Scientist: Which surface of the target does this antibody Fv cover?

Colleague: A largely helical patch, with adjoining loops and strands, on a DUF424 domain-containing protein from Euryarchaeota. It mixes charged side chains with hydrophobic ones.

Scientist: The target sequence is: MYLKIHNIPGQGSILAACDAELMGKTLTSPLCDVEIDPSFYGDTRATEEELLAALADVCSANLMGKRVCDIAIKAGLLEIESCLLIEGVPHAQIYGV

The starting Fv, numbered sequentially along each chain, is: VH: EVQLVQSGAEVKKPGSSVKVSCKASGGNFRKLAISWVRQAPGQGLEWMGAIFLLWDTINYAQKFQGRVTITADESTSTAYMELSSLRSEDTAVYYCARGILSSGGLDYWGQGTLVTVSS VL: NFMLTQPHSVSESPGKTVTISCTRSSGSILYTGVQWYQQRPGSAPTTVIYENNKRPSGVPDRFSGSIDSSSNSASLTISGLKTEDEADYYCQSLDDIIYVVIFGGGTKLTVL

Predicted structure:
């Protein structure tokens, strides 16, 4: 997977993480196209342990992909019903992590 | 704890199809990932594909793309693997196993189903 | 995708320690973790190590797993060998770019 922590003044830290297979792809939804871009999701590979550690320390998270969402669900940080499917790919935003 | 029980052994002719069942008990079937793995006599383990019931997605190993179909029936808590255009090389034990999506790990295995393809 | 290379066979005496290696051919072995399976003749495989070094409930603590990132390899170590440990052992990892489960070729452990 890829991950990046964004530190935004006044908003705290935001984790962006995505499955490795998605990097560089564009997903089409009824509302808009979603580009999986390294500027937002990072360009450095990360492990499951690194994702879990980051999830414990951030104010919010943006997760794209079945692997990253499954990790968050297993950790009790995400309910499956909170996921949106974009071309069959689960996407979730977690607030107050 | 998840338990996986497979259908019985089958003898098939070349050119036919086989459909192996894998009934899950324990846990929530909707949250399962089910992988299919085969092992030819005296050979290693070969992953064929998986169904991720949580996300309604299926992944196939490229070698089997076009010949294998993986399905599930939630009402009976049963997954299926169908292999078409059978050849003698398809003689193997076919396993279903519960998959861990994040690692691809297989932590509960069915008992295996021997499929013999003979002319 | 990558390959996982294991020795074809290893042997050791009861009470001794054996290590089975598993080397990944490309991409880092750290990204998706390594599982180890034991398969006795005529039986389905069972997990002895998951996520590099974790033991499922009921697996004796004489089974251990490790990663050596400098050689891009994993190891299964079995100490205090017993005759019941005689089996085939497979390592497994995930190619997460294309989501394909990869097994090593298997190692036959003989306890003499």
């Amino acid at each position: 997977m890829y991950l990046k922590i964004h530190n935004i003044p006044g908003q705290g830290s935001i984790l962006a993480a995505c499955d490795a297979e998605l990097m560089g792809k564009t997903l089409t939804s009824p509302l808009c196209d979603v580009e999986i871009d390294p500027s937002f999701y990072g360009d450095t590979r990360a492990t499951e342990e690194e994702l879990l550690a980051a999830l414990a320390d951030v104010c919010s998270a943006n997760l794209m992909g079945k692997r990253v969402c499954d990790i968050a669900i297993k950790a009790g940080l995400l309910e499956i019903e909170s996921c949106l499917l974009i071309e069959g790919v689960p996407h979730a935003q977690i607030y107050g992590v | 704890e998840v338990q996986l029980v497979q259908s019985g052994a089958e003898v098939k002719k070349p050119g036919s199809s086989v459909k192996v069942s894998c009934k899950a008990s324990g846990g929530n079937f909707r949250k399962l990932a089910i992988s299919w793995v085969r092992q030819a006599p005296g050979q290693g383990l070969e992953w064929m594909g998986a169904i991720f019931l949580l996300w309604d997605t299926i992944n196939y190993a490229q070698k089997f793309q076009g010949r294998v179909t993986i399905t599930a029936d939630e009402s009976t808590s049963t997954a299926y693997m169908e292999l078409s255009s059978l050849r003698s090389e398809d003689t193997a034990v076919y396993y279903c196993a519960r998959g861990i999506l994040s690692s691809g790990g297989l932590d509960y295995w069915g008992q295996g189903t021997l499929v013999t393809v003979s002319s | 995708n990558f390959m996982l290379t294991q020795p074809h066979s290893v042997s050791e005496s009861p009470g001794k320690t054996v290590t089975i290696s598993c080397t990944r051919s490309s991409g880092s072995i750290l990204y998706t973790g390594v599982q180890w399976y034991q398969q006795r003749p005529g039986s389905a495989p069972t997990t002895v190590i998951y996520e590099n070094n974790k033991r499922p409930s009921g697996v004796p603590d004489r089974f251990s797993g490790s990663i050596d990132s400098s050689s891009n390899s994993a190891s299964l170590t079995i100490s205090g060998l017993k005759t019941e440990d005689e089996a085939d052992y497979y390592c497994q990892s995930l190619d997460d770019i294309i989501y394909v489960v990869i097994f090593g070729g298997g190692t036959k452990l003989t306890v003499l």

How are mutations judged?

Colleague: Every structure is computed, and every outcome comes from comparing predicted interfaces, not from measurement. Each round is set against the parent sequence, the best design so far.

Scientist: Does light-chain Y99F outperform the parent sequence?

Colleague: No, it is predicted to underperform. Tyr99, in CDR-L3, rests against target Arg67. Phenylalanine lacks only the hydroxyl, which suggests that group matters, but the variant has no reliable pose to show how.

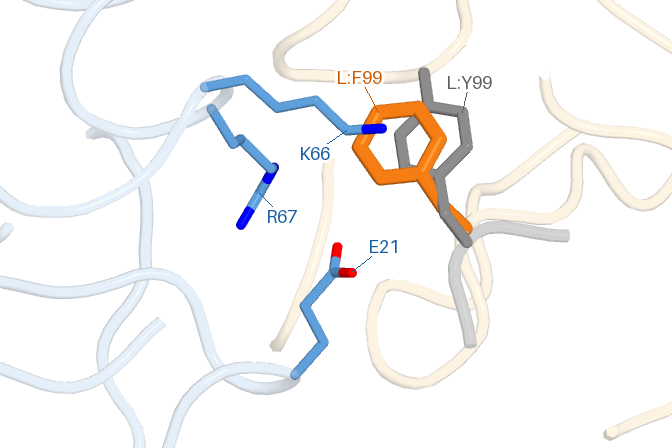
Light-chain Y99F near target Glu21, Lys66 and Arg67, with the old side chain gray, the new one orange and target residues blue. Only one of the repeated predictions is pictured each time, with dashes for its possible hydrogen bonds; the discussion ignores those that don't recur across predictions.

Scientist: Does heavy-chain S102F bind more tightly or more loosely?

Colleague: More loosely, by prediction. Ser102, in CDR-H3, hydrogen-bonds to target Glu48 and Lys74, makes a backbone hydrogen bond with Arg67 and touches Ile71. The variant's placement is uncertain, but phenylalanine cannot supply serine's side-chain bonds.

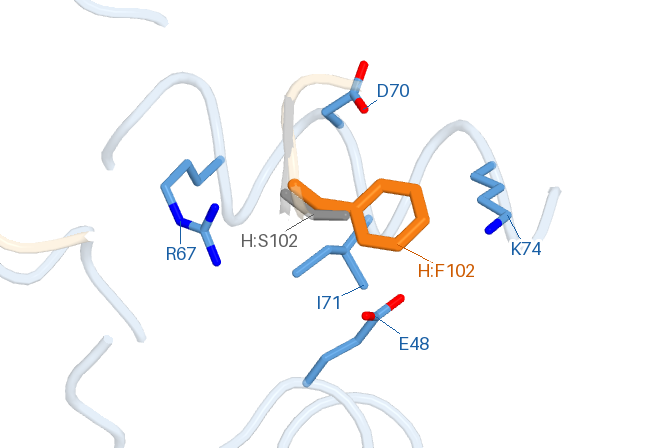
Heavy-chain S102F among target Glu48, Arg67, Asp70, Ile71 and Lys74.

Scientist: What does heavy-chain L101V do to binding?

Colleague: It greatly strengthens predicted binding and joins the parent sequence. In CDR-H3, Leu101 contacts target Lys66, Arg67 and Asp70, while valine keeps Lys66 and Asp70. Heavy-chain Lys31, Phe52 and Thr57 now reach target Ile80, Lys66 and Gly88, respectively. Heavy-chain Asn59 loses its hydrogen bond to target Lys66, and light-chain Ile97 eases off target Ala20. The shorter side chain may let the heavy-chain loops settle closer.

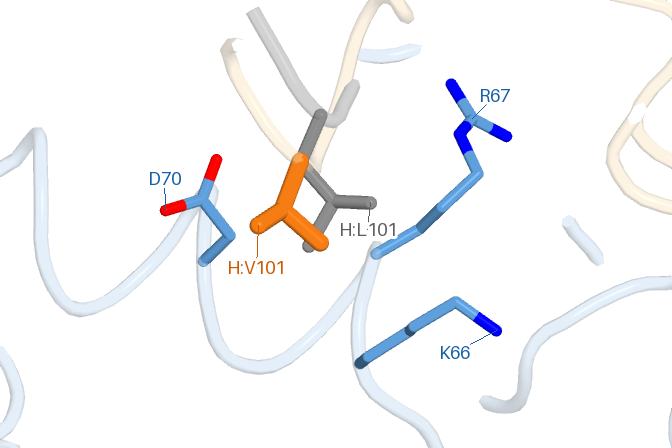
Heavy-chain L101V beside target Lys66, Arg67 and Asp70.

Scientist: After light-chain Y31R, does the binder attach better?

Colleague: No, it is predicted to attach far less well. Tyr31, in CDR-L1, lies along the target loop of Arg45, Ala46 and Thr47. No dependable pose emerges with arginine, which plausibly sacrifices ring packing and repels target Arg45.

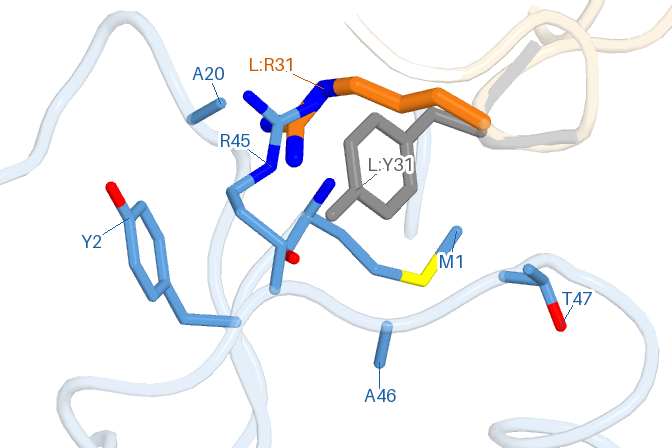
Light-chain Y31R, laid onto the parent's pose, near target Arg45, Ala46 and Thr47.

Scientist: Is it fair to say heavy-chain V101W outperforms the parent sequence?

Colleague: No, it falls far behind in the prediction. Valine fits against target Lys66 and Asp70, whereas the tryptophan variant cannot be placed with confidence. Since leucine also trails valine, space here is probably tight.

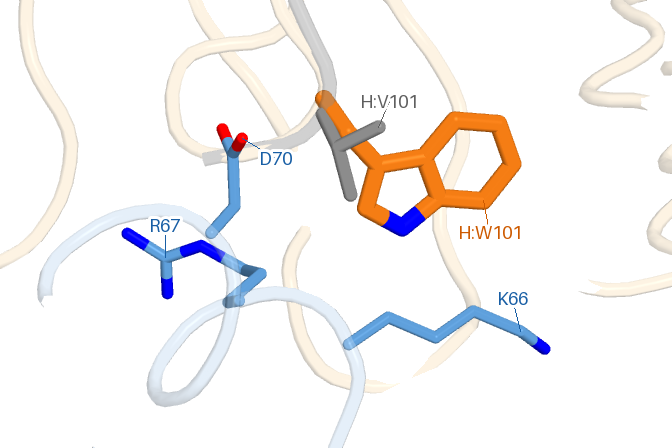
Heavy-chain V101W beside target Lys66, Arg67 and Asp70.

Scientist: Is binding tighter or looser with light-chain T32F/I97V?

Colleague: Much looser, as modelled. Thr32, in CDR-L1, only grazes target Arg67, and Ile97, in CDR-L3, skims target Ala20, Glu21 and Arg45. The new contacts are uncertain. Phenylalanine might crowd the interface, but the mutations' effects cannot be separated.

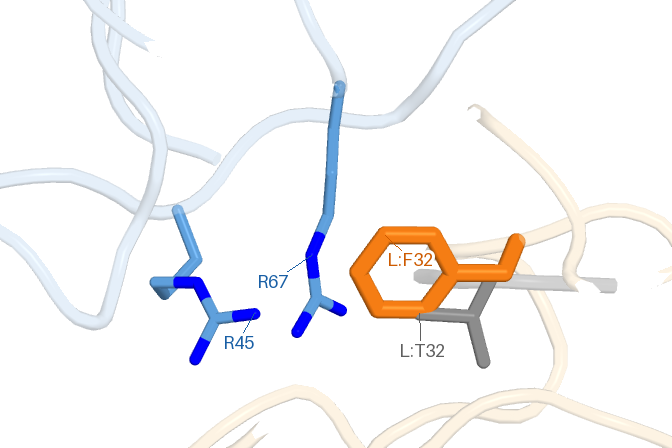
Light-chain T32F near target Arg45 and Arg67.

Scientist: How does heavy-chain L54P affect binding?

Colleague: It strengthens predicted binding and is carried forward with heavy-chain L101V. Both leucine and proline meet target Ile80 from CDR-H2, while neighbouring heavy-chain Trp55 gains contact with target Ile80 and loses Cys83. Proline restricts the backbone, so it may hold the loop in a useful shape.

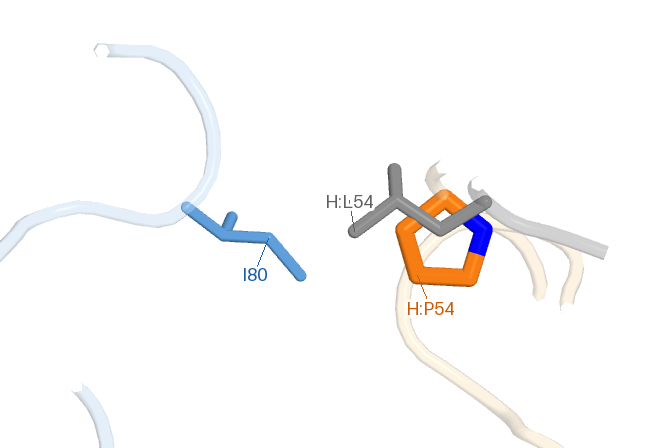
Heavy-chain L54P beside target Ile80.

Scientist: Does heavy-chain S102D/light-chain I97V attach better?

Colleague: No, it is expected to attach less well. By now heavy-chain Ser102 hydrogen-bonds to target Asp70 and Lys74. Aspartate preserves the backbone bonds and packing and forms salt bridges with target Arg67 and Lys74, but sits near the like-charged Glu48. Light-chain Val97 stays as peripheral as isoleucine. Repulsion may outweigh the bridges, though neither mutation is tested alone.

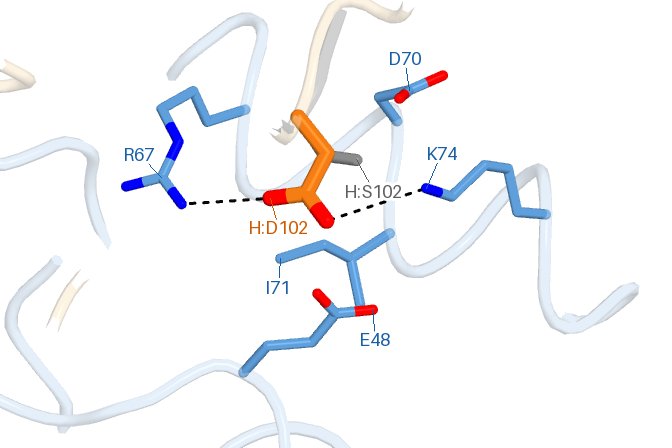
Heavy-chain S102D among target Glu48, Arg67, Asp70, Ile71 and Lys74.

Scientist: Does light-chain Y99N beat the parent sequence?

Colleague: No, its predicted binding is weaker. Tyrosine lies against target Lys66 and Arg67, and asparagine trades that for a hydrogen bond to Arg67. Light-chain Ile97 regains target Ala20, but light-chain Asp96 loses its salt bridge to target Arg67. Together with the phenylalanine result, this suggests that both ring and hydroxyl contribute.

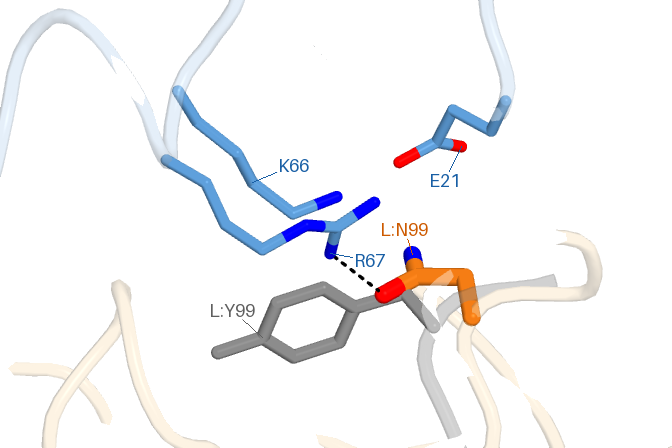
Light-chain Y99N near target Glu21, Lys66 and Arg67.

Scientist: Does heavy-chain W55I tighten or loosen the hold?

Colleague: It loosens the modelled hold sharply. Trp55, in CDR-H2, spans target Lys66, Ile80, Leu85 and Pro90. Isoleucine yields no trustworthy pose and is probably too small to cover this mostly hydrophobic patch.

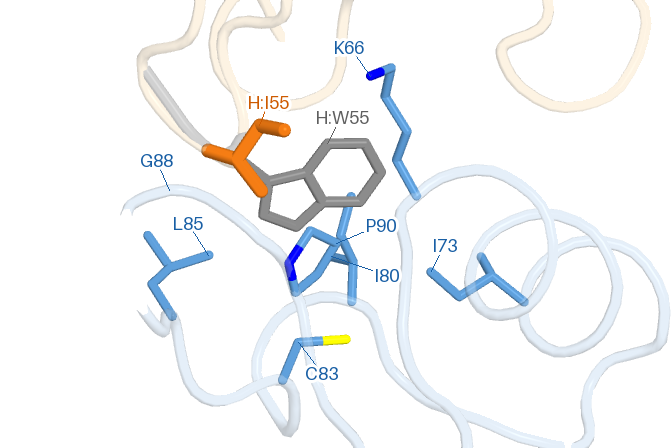
Heavy-chain W55I, laid onto the parent's pose, near target Lys66, Ile80, Leu85 and Pro90.

Scientist: What is the effect of heavy-chain K31R?

Colleague: Nothing notable. Predicted binding holds steady, and lysine stays. Either residue in CDR-H1 touches target Ile80 and forms a salt bridge with Glu81, so a long, positive side chain seems to suffice.

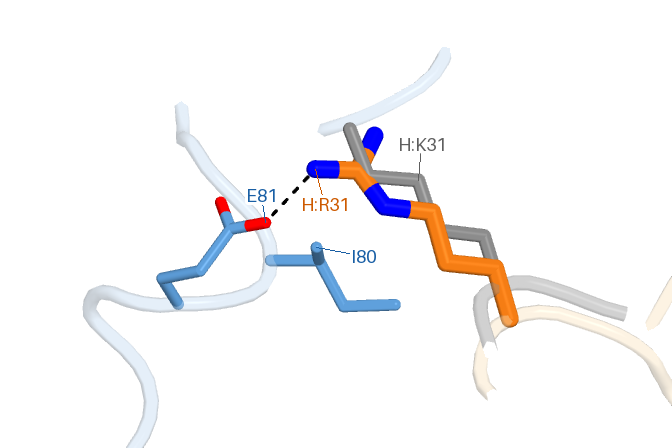
Heavy-chain K31R beside target Ile80 and Glu81.

Scientist: Is attachment better after light-chain I97H?

Colleague: No, it is computed to be far worse. Ile97 merely brushes target Ala20, Glu21 and Arg45, and the histidine variant's pose is unresolved. Such faint contacts do not explain so large a loss.

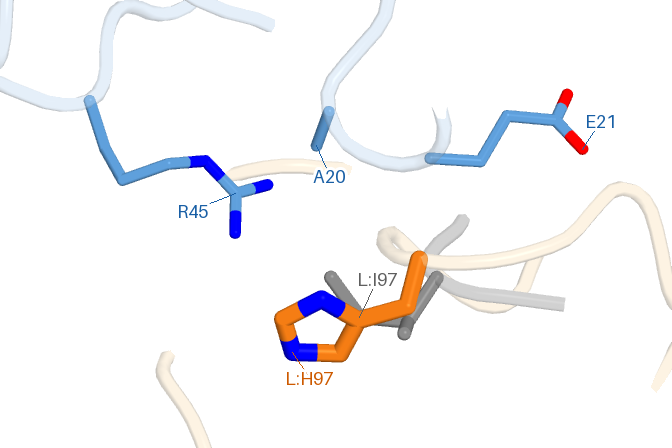
Light-chain I97H, laid onto the parent's pose, near target Ala20, Glu21 and Arg45.

Scientist: Would you say light-chain L94S outperforms the parent sequence?

Colleague: No, it is predicted to underperform by a wide margin. Leu94, in CDR-L3, leans on target Arg67. With serine there is no credible pose, perhaps because a small polar group cannot support arginine's long side chain.

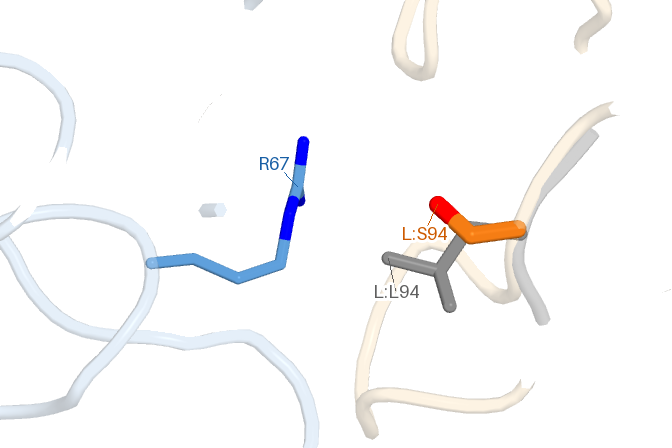
Light-chain L94S, laid onto the parent's pose, beside target Arg67.

Scientist: On the current parent sequence, does light-chain Y31R bind more tightly or more loosely?

Colleague: Far more loosely again, by prediction. Tyrosine here contacts target Arg45 and Ala46, and the variant still lacks a reliable placement. The same lost packing and charge repulsion may be responsible.

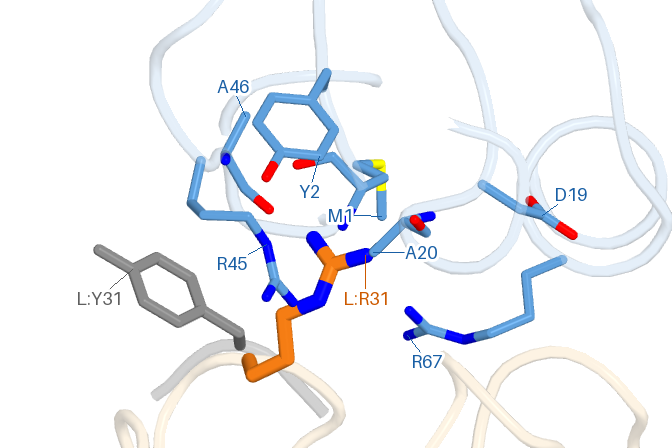
Light-chain Y31R, laid onto the parent's pose, near target Arg45, Ala46 and Arg67.

Scientist: What does heavy-chain N59D/light-chain L30T do to binding?

Colleague: It strengthens predicted binding, and both mutations are kept. Asn59, in CDR-H2, hardly reaches target Lys66, whereas aspartate forms a salt bridge with it. In CDR-L1, Leu30 and Thr30 alike only graze target Thr47. The bridge is a plausible explanation, but no variant isolates it.

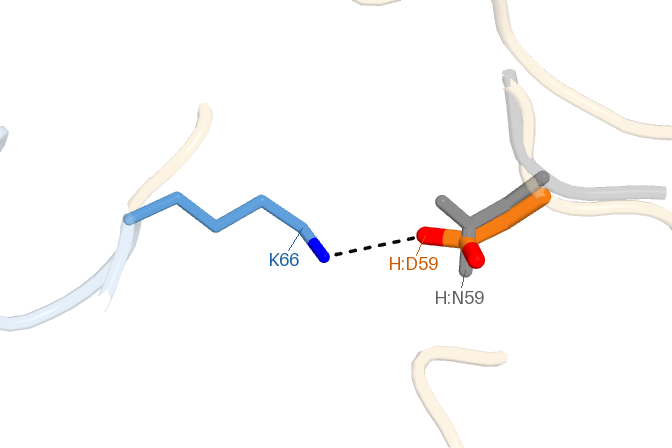
Heavy-chain N59D beside target Lys66.

Scientist: Which design ranks highest overall?

Colleague: The one carrying heavy-chain L54P/N59D/L101V and light-chain L30T. Its predicted binding is far better than the starting design's, with moderate confidence in the interface.

Its sequence is: VH: EVQLVQSGAEVKKPGSSVKVSCKASGGNFRKLAISWVRQAPGQGLEWMGAIFLPWDTIDYAQKFQGRVTITADESTSTAYMELSSLRSEDTAVYYCARGIVSSGGLDYWGQGTLVTVSS VL: NFMLTQPHSVSESPGKTVTISCTRSSGSITYTGVQWYQQRPGSAPTTVIYENNKRPSGVPDRFSGSIDSSSNSASLTISGLKTEDEADYYCQSLDDIIYVVIFGGGTKLTVL

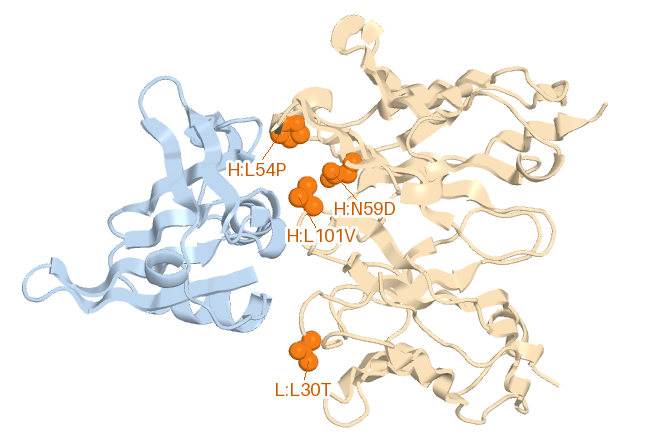
The whole final complex, with the target pale blue, the binder pale orange and side chains that differ from the start as orange spheres.

Scientist: So what does this target want from a binder?

Colleague: The predictions favor a close fit around target Lys66, Arg67 and Asp70: compact valine at heavy-chain 101, small hydrogen-bonding serine at heavy-chain 102, and packing from light-chain Leu94 and Tyr99. They favor broad aromatics on either side, with light-chain Tyr31 on target Arg45 and heavy-chain Trp55, next to rigid Pro54, over target Leu85 and Pro90.

The preferred design also pairs charges: heavy-chain Asp59 with target Lys66, light-chain Asp96 with target Arg45 and Arg67, and a positive residue at heavy-chain 31 with target Glu81. The predictions argue against bulk at heavy-chain 101 or 102, arginine at light-chain 31, histidine at light-chain 97, and trimming heavy-chain Trp55 or light-chain Leu94 or Tyr99.